A tyrosine in a helix is the landmark of this site, with an arginine and a run of charged loop residues close by. The target is D-arabinose 5-phosphate isomerase from a Methanomassiliicoccales archaeon, an enzyme that interconverts two sugar phosphates; the sequence shown may be only one domain of it. The binder is an antibody Fv, a heavy and a light variable domain. The structures and outcomes here are all computed from models, and nothing has been measured in the laboratory.

Target sequence: MVDIEKSFQETLVGDVYEILVQEPVVIRQGTKIRDAIEEMLRNPTSHVVYVVDDDMKLVGAVTTAAVLEMIGYKVGVMGASTLSFLRFMRDTLKDDIDSAMRKVSSVKRETRITDALNIMIKNRWDSLPVVDDEGRLVGELVSLELFHKGKDLFE

Starting antibody: VH: EVQLVQSGAEVKKPGESLKISCKGSGYIFTRYAIGWVRQMPGKGLEWMGIINTLFLVARYSPSFQGQVTISADKSISTAYLQWSSLKASDTAMYYCARHNLFRDALDFWGQGTLVTVSS VL: DIVMTQSPDSLAVSLGERATINCKSSQSLLSNEGILILLAWYQQKPGQPPKLLIYWNSRRFSGVPDRFSGSGSGTDFTLTISSLQAEDVAVYYCQQTRFTPRTFGQGTKVEIK

This is the structural model for those sequences.
């Protein structure tokens, strides 16, 4: 619950857990791209899948847009043969997610919401992974709810 | 309503195997880890270990490493604590508890399973 | 392993009076940024499983009465029951949650005087 008496600039990610932090969509490092796509399909409202190691430490992220661009670009380039396209898709889907993932910024439970918002705006991200001191992924802060709740707090 | 329901009390002899269960309901099982806590008769709480229910990776307190096996079956939202060969010193109450990764706390607890090992 | 030491082992307090339970850790439980304290408090009534009271040293879990509060810093922590009620008779445990294994204190029994 957000403390109504606490100013927006003093509010931490931890203070908005009940409202603005959701469970991240995660896959294990070394997972195949196909399995990442399956996880995205099981979670159609999420635009990011986070890659973690066996200890839940954040390694990187894969966006649905990046995967679709990868597939769409290759379709356009290959345009000559349906069989060649299907073979290429099959081989690409067998690659490790490490080839498609990127490093991402994270925030902590004690990060100020204003700092988190600035990171989202600067990078044009809808959400941010929340990690602990050991880098373990413990949540996902979501941008649309942040703007909505910020409006409610100041109106 | 979040609930953790544990299997019933057990009376065993030394050397026997045992697997006790903890079924979670009222929440998405794979979103929270399950911890196991021992309480020997008249004693305090001892953290035994934890299992990541998404990837099924267990971590143990050094005192319990190699002494027990922590596992889970996410298809039925159930975690397990298992001994291959019980000792009289394993006589205790065993609790499972849901670990909230964000809050770093055991927020909901099972009712406990009393294990009695007598020769 | 982080040793958690509670004092006193047992405490008798009159109804409506303040109960104070201390917990000391062998290492700092302060987060790297110096803001969160990774400590939890649990209440275990006779014949019942433990229940979470406090997380991050000072935050009350849902449904926990306002008379329960946590304070302290670094390595020295306090659970306070501002006005003891009959239903507060229990054993109270602190737990550090910064390091693995996430060790508990030995417990403090609170009774009515």
């Amino acid at each position: 619950m957000v403390d109504i008496e606490k100013s927006f600039q003093e509010t931490l990610v931890g203070d908005v857990y009940e409202i603005l932090v959701q469970e991240p969509v995660v896959i294990r490092q070394g997972t195949k791209i196909r399995d990442a796509i399956e996880e995205m399909l099981r979670n159609p409202t999420s635009h990011v899948v986070y890659v973690v190691d066996d200890d839940m430490k954040l390694v990187g992220a894969v966006t649905t847009a990046a995967v679709l661009e990868m597939i769409g670009y290759k379709v356009g380039v290959m345009g000559a043969s349906t069989l060649s396209f299907l073979r290429f898709m099959r081989d690409t889907l067998k690659d490790d997610i490490d080839s498609a993932m990127r490093k991402v910024s994270s925030v902590k439970r004690e990060t100020r919401i204003t700092d988190a918002l600035n990171i989202m705006i600067k990078n044009r991200w809808d959400s941010l992974p929340v990690v602990d001191d050991e880098g373990r992924l413990v949540g996902e802060l979501v941008s649309l709810e942040l703007f909505h709740k910020g409006k409610d707090l100041f109106e | 309503e979040v609930q953790l329901v544990q299997s019933g009390a057990e009376v065993k002899k030394p050397g026997e195997s045992l697997k006790i269960s903890c079924k979670g309901s009222g929440y998405i099982f794979t979103r929270y880890a399950i911890g196991w806590v021992r309480q020997m008769p008249g004693k305090g709480l001892e953290w035994m270990g934890i299992i990541n229910t998404l990837f099924l990776v267990a971590r143990y307190s050094p005192s319990f490493q190699g002494q027990v096996t922590i596992s889970a079956d996410k298809s039925i939202s159930t975690a397990y604590l298992q001994w291959s060969s019980l000792k009289a010193s394993d006589t205790a109450m065993y609790y499972c508890a849901r670990h909230n990764l964000f809050r770093d706390a055991l927020d909901f607890w099972g009712q406990g399973t009393l294990v009695t090992v007598s020769s | 392993d982080i040793v958690m030491t509670q004092s006193p082992d047992s405490l008798a307090v009159s109804l409506g009076e303040r109960a104070t339970i201390n917990c000391k850790s062998s290492q700092s439980l302060l987060s790297n940024e110096g803001i969160l304290i990774l400590l939890a408090w649990y209440q275990q009534k006779p014949g019942q499983p433990p229940k979470l009271l406090i997380y991050w040293n000072s935050r009350r879990f849902s449904g926990v009465p306002d008379r329960f509060s946590g304070s302290g810093s670094g390595t020295d922590f306090t659970l306070t029951i501002s006005s003891l009620q009959a239903e507060d008779v229990a054993v109270y445990y602190c737990q550090q949650t910064r390091f693995t294994p996430r060790t508990f204190g030995q417990g403090t029994k609170v009774e009515i005087k």

Binder residues carry the prefix H: or L:, target residues carry none, and numbering runs sequentially along each chain. The tyrosine is Y17. In the starting model, H:F102 in CDR-H3 packs against it and against V13, G14, V21, R109, V130 and V138. Around that center, H:F55 lies on R28, V52 and M56, H:R59 pairs with D55, and L:R59 pairs with D15. The light chain's CDR-L1 runs along K108, E110 and D133. Each variant below is built on the template, meaning the best design so far, and compared with it.

### H:N100K

Assuming the H:N100K variant were built, would it beat the template at binding the target? Probably not; it is predicted to fall far short, so the template stays as it is.

H:N100 sits in CDR-H3 and hydrogen-bonds to Y17. Lysine is longer and positively charged, and the model finds no dependable placement for it, so no new contact can be read. One possible reason is crowding of charge, since H:R103 is already positive and close by in the same loop.

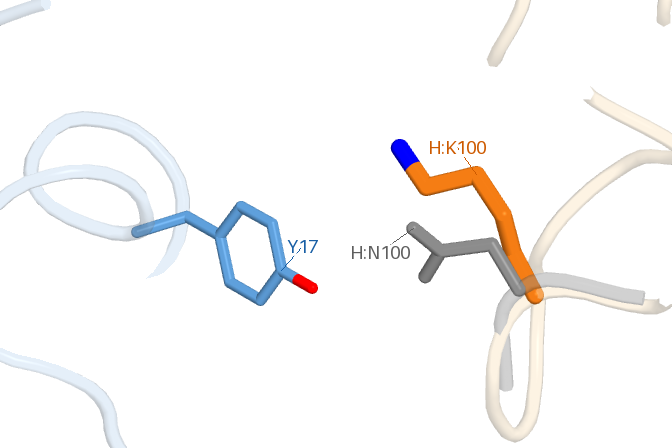
Close-up of H:N100K laid onto the earlier design's pose, near Y17, with the old side chain gray, the new one orange and the target blue. Each close-up shows one of several predicted models, with close polar atoms joined by dashes; the text counts only contacts that most of the models share.

### H:N52D, H:D104N and L:E33D

Do H:N52D, H:D104N and L:E33D together improve binding, or are they a liability? They are a liability, with much weaker binding predicted, and none is kept.

H:N52, in CDR-H2, makes only slight contact with M56. The other two positions do more: H:D104 forms a salt bridge with R109, and L:E33 forms one with K108 while packing on E110. The variant has no reliable pose, so the new contacts are unknown. Asparagine at H:104 has no charge to offer R109, which may contribute, but the three substitutions can't be separated.

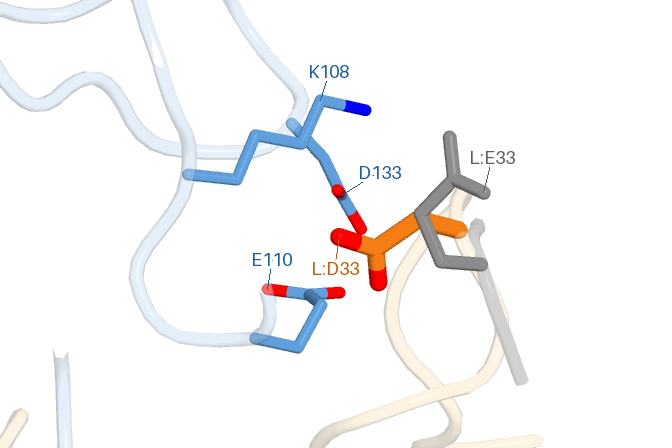
Close-up of L:E33D laid onto the earlier design's pose, with target residues K108, E110 and D133.

### H:H99Q and H:N100K

Does pairing H:H99Q with H:N100K make this antibody a weaker binder of the target? Yes, much weaker by prediction, and the template is unchanged.

H:H99 has no steady contact with the target, so there is little at that position to lose. H:N100 again gives up its hydrogen bond to Y17 for a lysine that the model can't place with confidence. The result matches that of H:N100K alone, so H:H99Q offers no visible rescue.

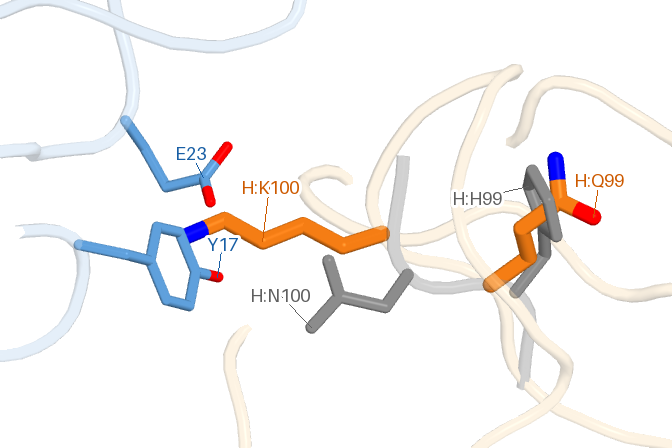
Close-up of H:N100K and H:H99Q laid onto the earlier design's pose, with target residues Y17 and E23.

### L:I35K and L:W56S

Is L:I35K with L:W56S something I'd regret ordering, binding-wise? Probably; binding is predicted to get much worse, and both substitutions are dropped.

L:I35, in CDR-L1, packs on E110. L:W56, in CDR-L2, lays a broad aromatic face on G14 and R109. Neither replacement has a trustworthy position in the model. Serine is far smaller than tryptophan and can't cover the same surface, which is a plausible part of the loss, though the lysine may share the blame.

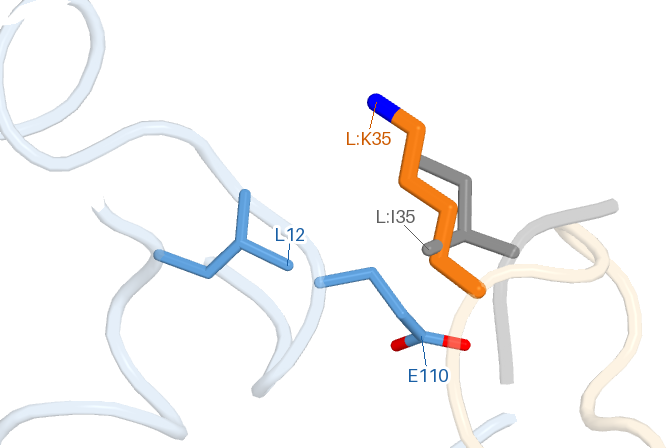
Close-up of L:I35K, with target residues L12 and E110.

### H:F102W, L:N32D and L:I35R

Assuming a variant with H:F102W, L:N32D and L:I35R were built, would it beat the template? Most likely, yes: better binding is predicted, and all three substitutions are carried forward.

H:W102 keeps every packing contact of H:F102, along with the backbone hydrogen bond to R109, and adds G139. L:D32 gains a salt bridge with K108, although it also sits near the like-charged D133. L:R35 now packs on L12, E110 and R112, and its side chain hydrogen-bonds to the backbone of E110. There is a cost, as H:F55 loses its contacts with I27 and its backbone bond to R28. The gain may come from a larger aromatic ring and better-matched charges, but no single substitution can claim it.

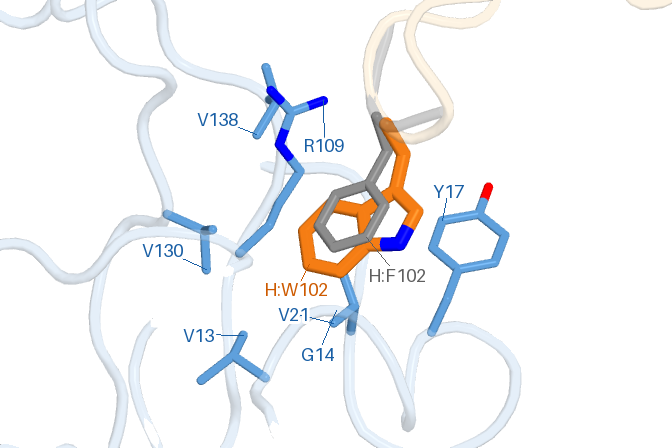
Close-up of H:F102W, with target residues V13, G14, Y17, V21, R109, V130 and V138.

### H:L54V, H:D104Y and L:R35K

Do H:L54V, H:D104Y and L:R35K improve binding, or are they a liability? Again a liability, with a large predicted loss, so the template keeps its residues.

H:L54 only grazes V26 and M56. H:D104 still holds its salt bridge with R109, and L:R35 has its new contacts with L12, E110 and R112. The variant's pose is too uncertain to show what replaces them. Tyrosine at H:104 removes the negative charge facing R109, a likely handicap, yet the grouping leaves the cause open.

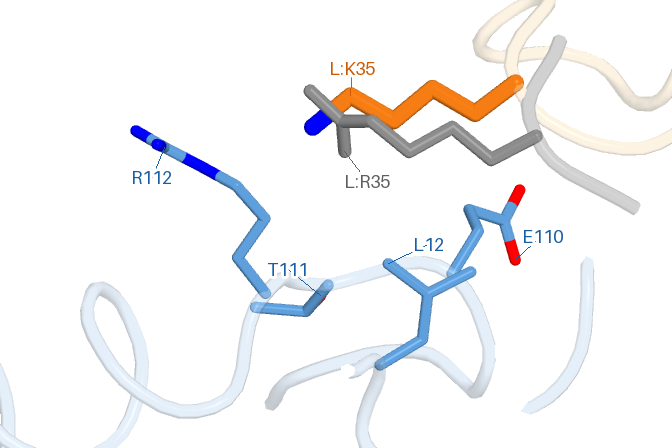
Close-up of L:R35K, with target residues L12, E110, T111 and R112.

### H:R103F

Does H:R103F make this antibody a weaker binder of the target? No, a stronger one is predicted, and H:F103 joins the template.

H:R103 packs on Y17 and forms a salt bridge with E18. Phenylalanine gives up the salt bridge but keeps the packing on Y17. Since this substitution is made alone, the improvement belongs to it. An aromatic ring probably suits the ring of Y17 better than a charged chain does. Elsewhere, L:R98 picks up a salt bridge with D133.

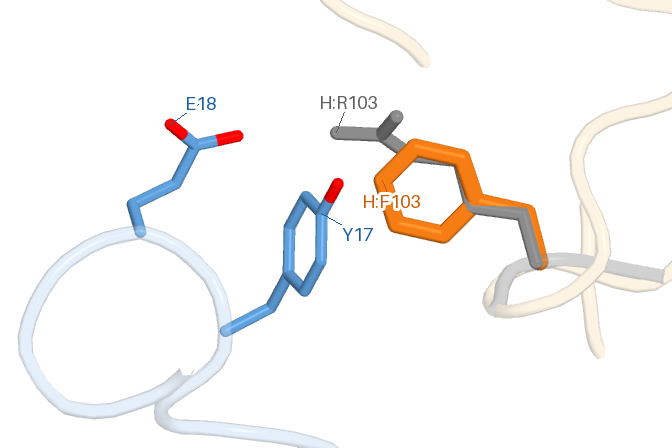
Close-up of H:R103F, with target residues Y17 and E18.

### H:F103I, L:D32N and L:E33D

Would I regret ordering H:F103I with L:D32N and L:E33D, binding-wise? Probably; the prediction is much worse binding, and the template stands.

H:I103 still packs on Y17, but without an aromatic ring. L:N32 keeps its contacts with D133 and loses the salt bridge with K108, as expected for a side chain with no charge. L:D33 retains the contacts of L:E33 with E110. The lost charge pair is a reasonable suspect, though the contact changes look modest beside so large a drop.

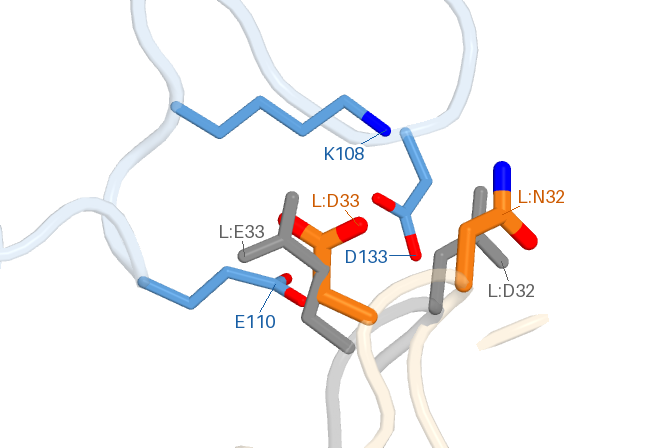
Close-up of L:D32N and L:E33D, with target residues K108, E110 and D133.

### H:A33F and H:N100K

Assuming H:A33F and H:N100K were built into the template together, would the variant win? Most likely, yes; it is predicted to bind better, and both substitutions are kept.

H:A33, in CDR-H1, has no steady contact, whereas H:F33 packs on M56. In the current template H:N100 has no steady contact either, and H:K100 forms a salt bridge with E23. H:D104 also gains a salt bridge with R136, while L:R98 loses the one with D133. The same lysine fares badly in the starting design. With H:R103 now a phenylalanine, there is one positive charge fewer in the loop, which may be why lysine is tolerated, though H:A33F could also be helping.

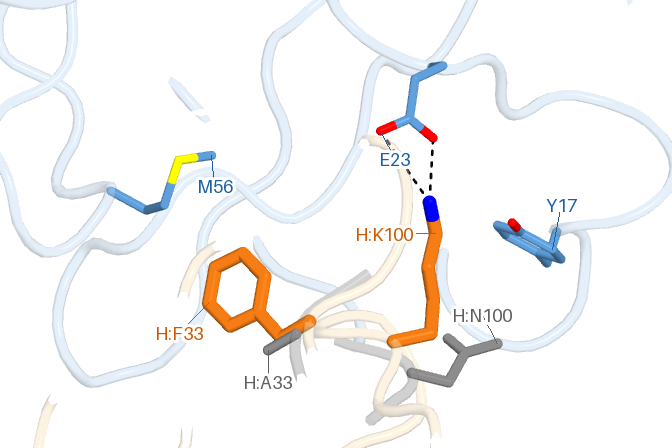
Close-up of H:N100K and H:A33F, with target residues Y17, E23 and M56.

### H:F55I, H:R59L and L:E33L

Do H:F55I, H:R59L and L:E33L improve binding, or do they harm it? They harm it, and badly, according to the prediction; none is adopted.

H:F55 packs on R28, V52 and M56, while H:I55 reaches only I27. H:L59 touches D55, M56 and R136 but can't form the salt bridge that H:R59 makes with D55. L:L33 keeps the packing and backbone bond to E110. Losing a charge partner for D55 is a likely weakness, but the three changes remain entangled.

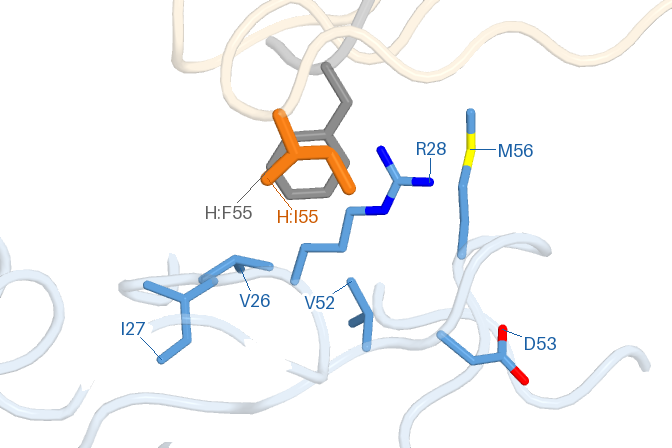
Close-up of H:F55I, with target residues V26, I27, R28, V52, D53 and M56.

### H:F55E and H:W102Y

Does combining H:F55E with H:W102Y make this a weaker binder? Yes, much weaker by prediction, and the template is untouched.

H:E55 forms a salt bridge with R28 but also sits close to D54, which has the same charge. H:Y102 gains a side-chain hydrogen bond to the backbone of V13, yet it no longer packs on V13, G14, V130 or G139. Tyrosine's smaller ring covers less of this greasy pocket, which probably matters, though H:F55E may add to the loss.

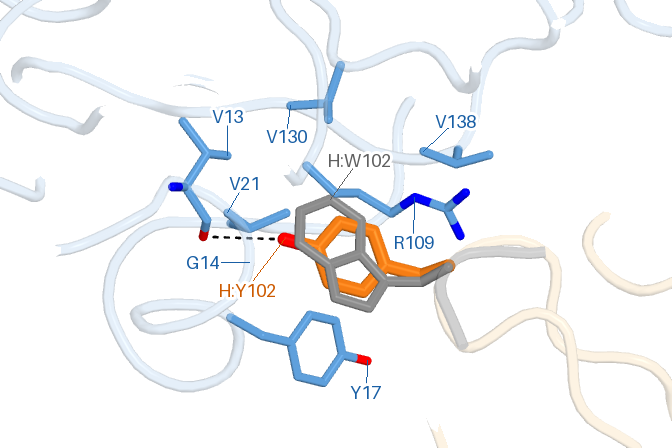
Close-up of H:W102Y, with target residues V13, G14, Y17, V21, R109, V130 and V138.

### H:L101P

Is H:L101P something I'd regret ordering, binding-wise? Not really; binding is predicted to be about unchanged, and the template keeps its leucine.

H:L101 packs on M56 and V138, with a backbone hydrogen bond to R109. Proline keeps V138 and the backbone bond but drops M56. The salt bridge between H:D104 and R136 goes too, while H:K100 gains contact with Y17. These losses and gains may roughly cancel.

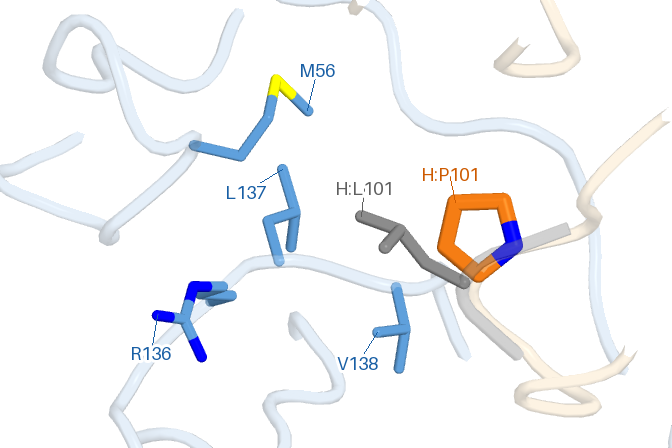
Close-up of H:L101P, with target residues M56, R136, L137 and V138.

### H:L101R

Assuming the H:L101R variant were built, would it beat the template? Probably not; the two are predicted to be about even, so leucine stays.

H:R101 keeps all the contacts of H:L101, perhaps because its long chain can pack as well as carry charge. Nearby, the salt bridges of H:K100 with E23 and H:D104 with R136 disappear, and H:K100 packs on Y17 instead. Neither bridge, then, looks indispensable.

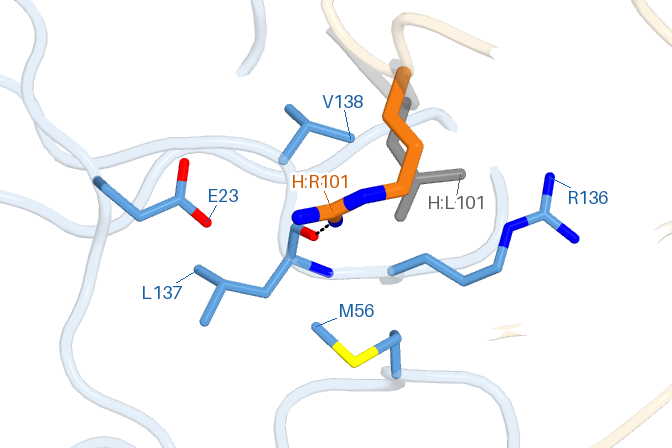
Close-up of H:L101R, with target residues E23, M56, R136, L137 and V138.

### H:L101I, H:F103H and L:R98F

Do H:L101I, H:F103H and L:R98F improve binding, or are they a liability? A serious liability, by prediction, and all three are set aside.

H:I101 loses M56 but keeps V138 and the backbone bond to R109. H:H103 still packs on Y17, and L:98 has only faint contact with the target before and after. The bridges from H:K100 to E23 and H:D104 to R136 vanish, but H:L101R loses both at no predicted cost. The listed contacts therefore don't explain the drop. Histidine's more polar ring is one candidate.

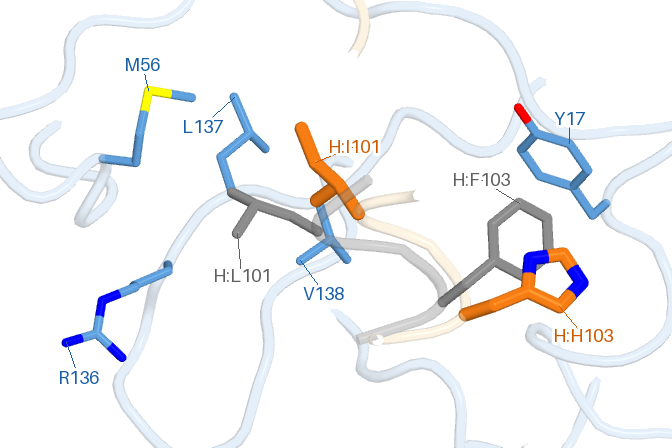
Close-up of H:L101I and H:F103H, with target residues Y17, M56, R136, L137 and V138.

### H:L101Y and L:R35E

Does H:L101Y with L:R35E make this antibody a weaker binder of the target? Yes, weaker is the prediction, and the template holds.

H:Y101 swaps M56 for R136 and keeps V138. L:E35 forms a salt bridge with R112 but loses its hydrogen bonds to E110. The salt bridge between L:D32 and K108 also goes. Placing a negative side chain against E110 is probably unfavorable, though H:L101Y can't be cleared.

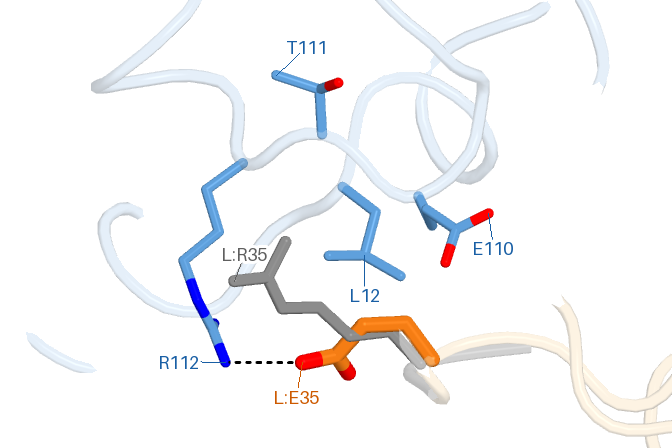
Close-up of L:R35E, with target residues L12, E110, T111 and R112.

### H:F55E, H:V57Y and L:R35Y

Would I regret ordering H:F55E, H:V57Y and L:R35Y together? Probably; much worse binding is predicted, and the template is retained.

H:F55 packs on R28, V52 and M56, H:V57 touches D54, and L:R35 holds L12, E110 and R112. No replacement settles into a dependable pose. Tyrosine at L:35 lacks the positive charge that sits beside E110, a possible factor among several.

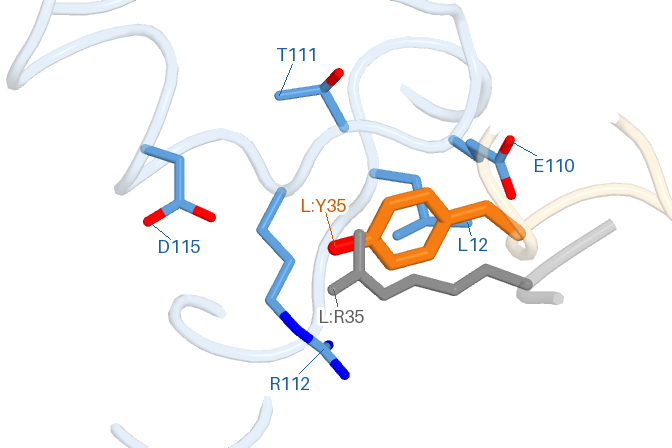
Close-up of L:R35Y laid onto the earlier design's pose, with target residues L12, E110, T111, R112 and D115.

### The best design

The overall best is the template that emerges from H:A33F with H:N100K. It carries H:A33F, H:N100K, H:F102W, H:R103F, L:N32D and L:I35R, and is predicted to bind far better than the starting antibody.

Final antibody: VH: EVQLVQSGAEVKKPGESLKISCKGSGYIFTRYFIGWVRQMPGKGLEWMGIINTLFLVARYSPSFQGQVTISADKSISTAYLQWSSLKASDTAMYYCARHKLWFDALDFWGQGTLVTVSS VL: DIVMTQSPDSLAVSLGERATINCKSSQSLLSDEGRLILLAWYQQKPGQPPKLLIYWNSRRFSGVPDRFSGSGSGTDFTLTISSLQAEDVAVYYCQQTRFTPRTFGQGTKVEIK

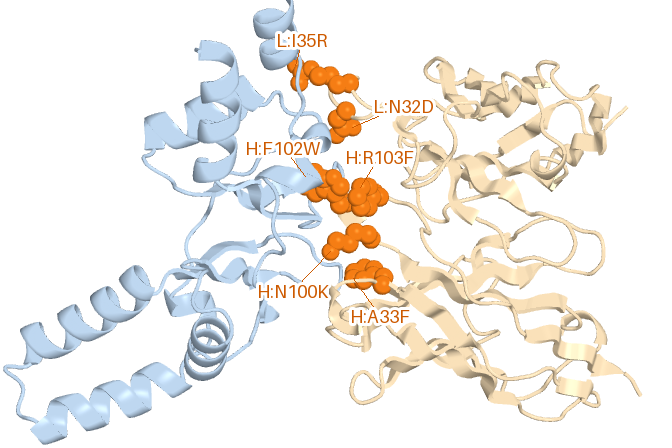
The whole final complex, with the target pale blue, the binder pale orange and the side chains that differ from the start as orange spheres.

### What this target wants

The predictions favor a large aromatic at H:102, where tryptophan fills the pocket around Y17, V130 and V138, and phenylalanine at H:103 against Y17. That second preference is the clearest, because H:R103F is tested alone. Isoleucine and histidine at H:103 appear only in losing groups.

Around this core, keep H:F55 on R28, V52 and M56, and keep positive H:R59 opposite D55 and negative H:D104 opposite R109. On the light chain, the predictions favor acidic residues at L:32 and L:33, arginine at L:35 beside E110, and tryptophan at L:56 over G14 and R109. Every alternative tried at these positions after the template took its current residue belongs to a losing group, so the support is consistent but shared.

H:101 is forgiving, with proline and arginine both about even with leucine. H:100 depends on context: lysine fails in the starting loop but is accepted alongside H:F103 and H:F33. Avoid shrinking the central aromatics, stripping charge from residues that face D55, R109 or K108, and placing negative side chains beside D54 or E110 without a clear gain in return.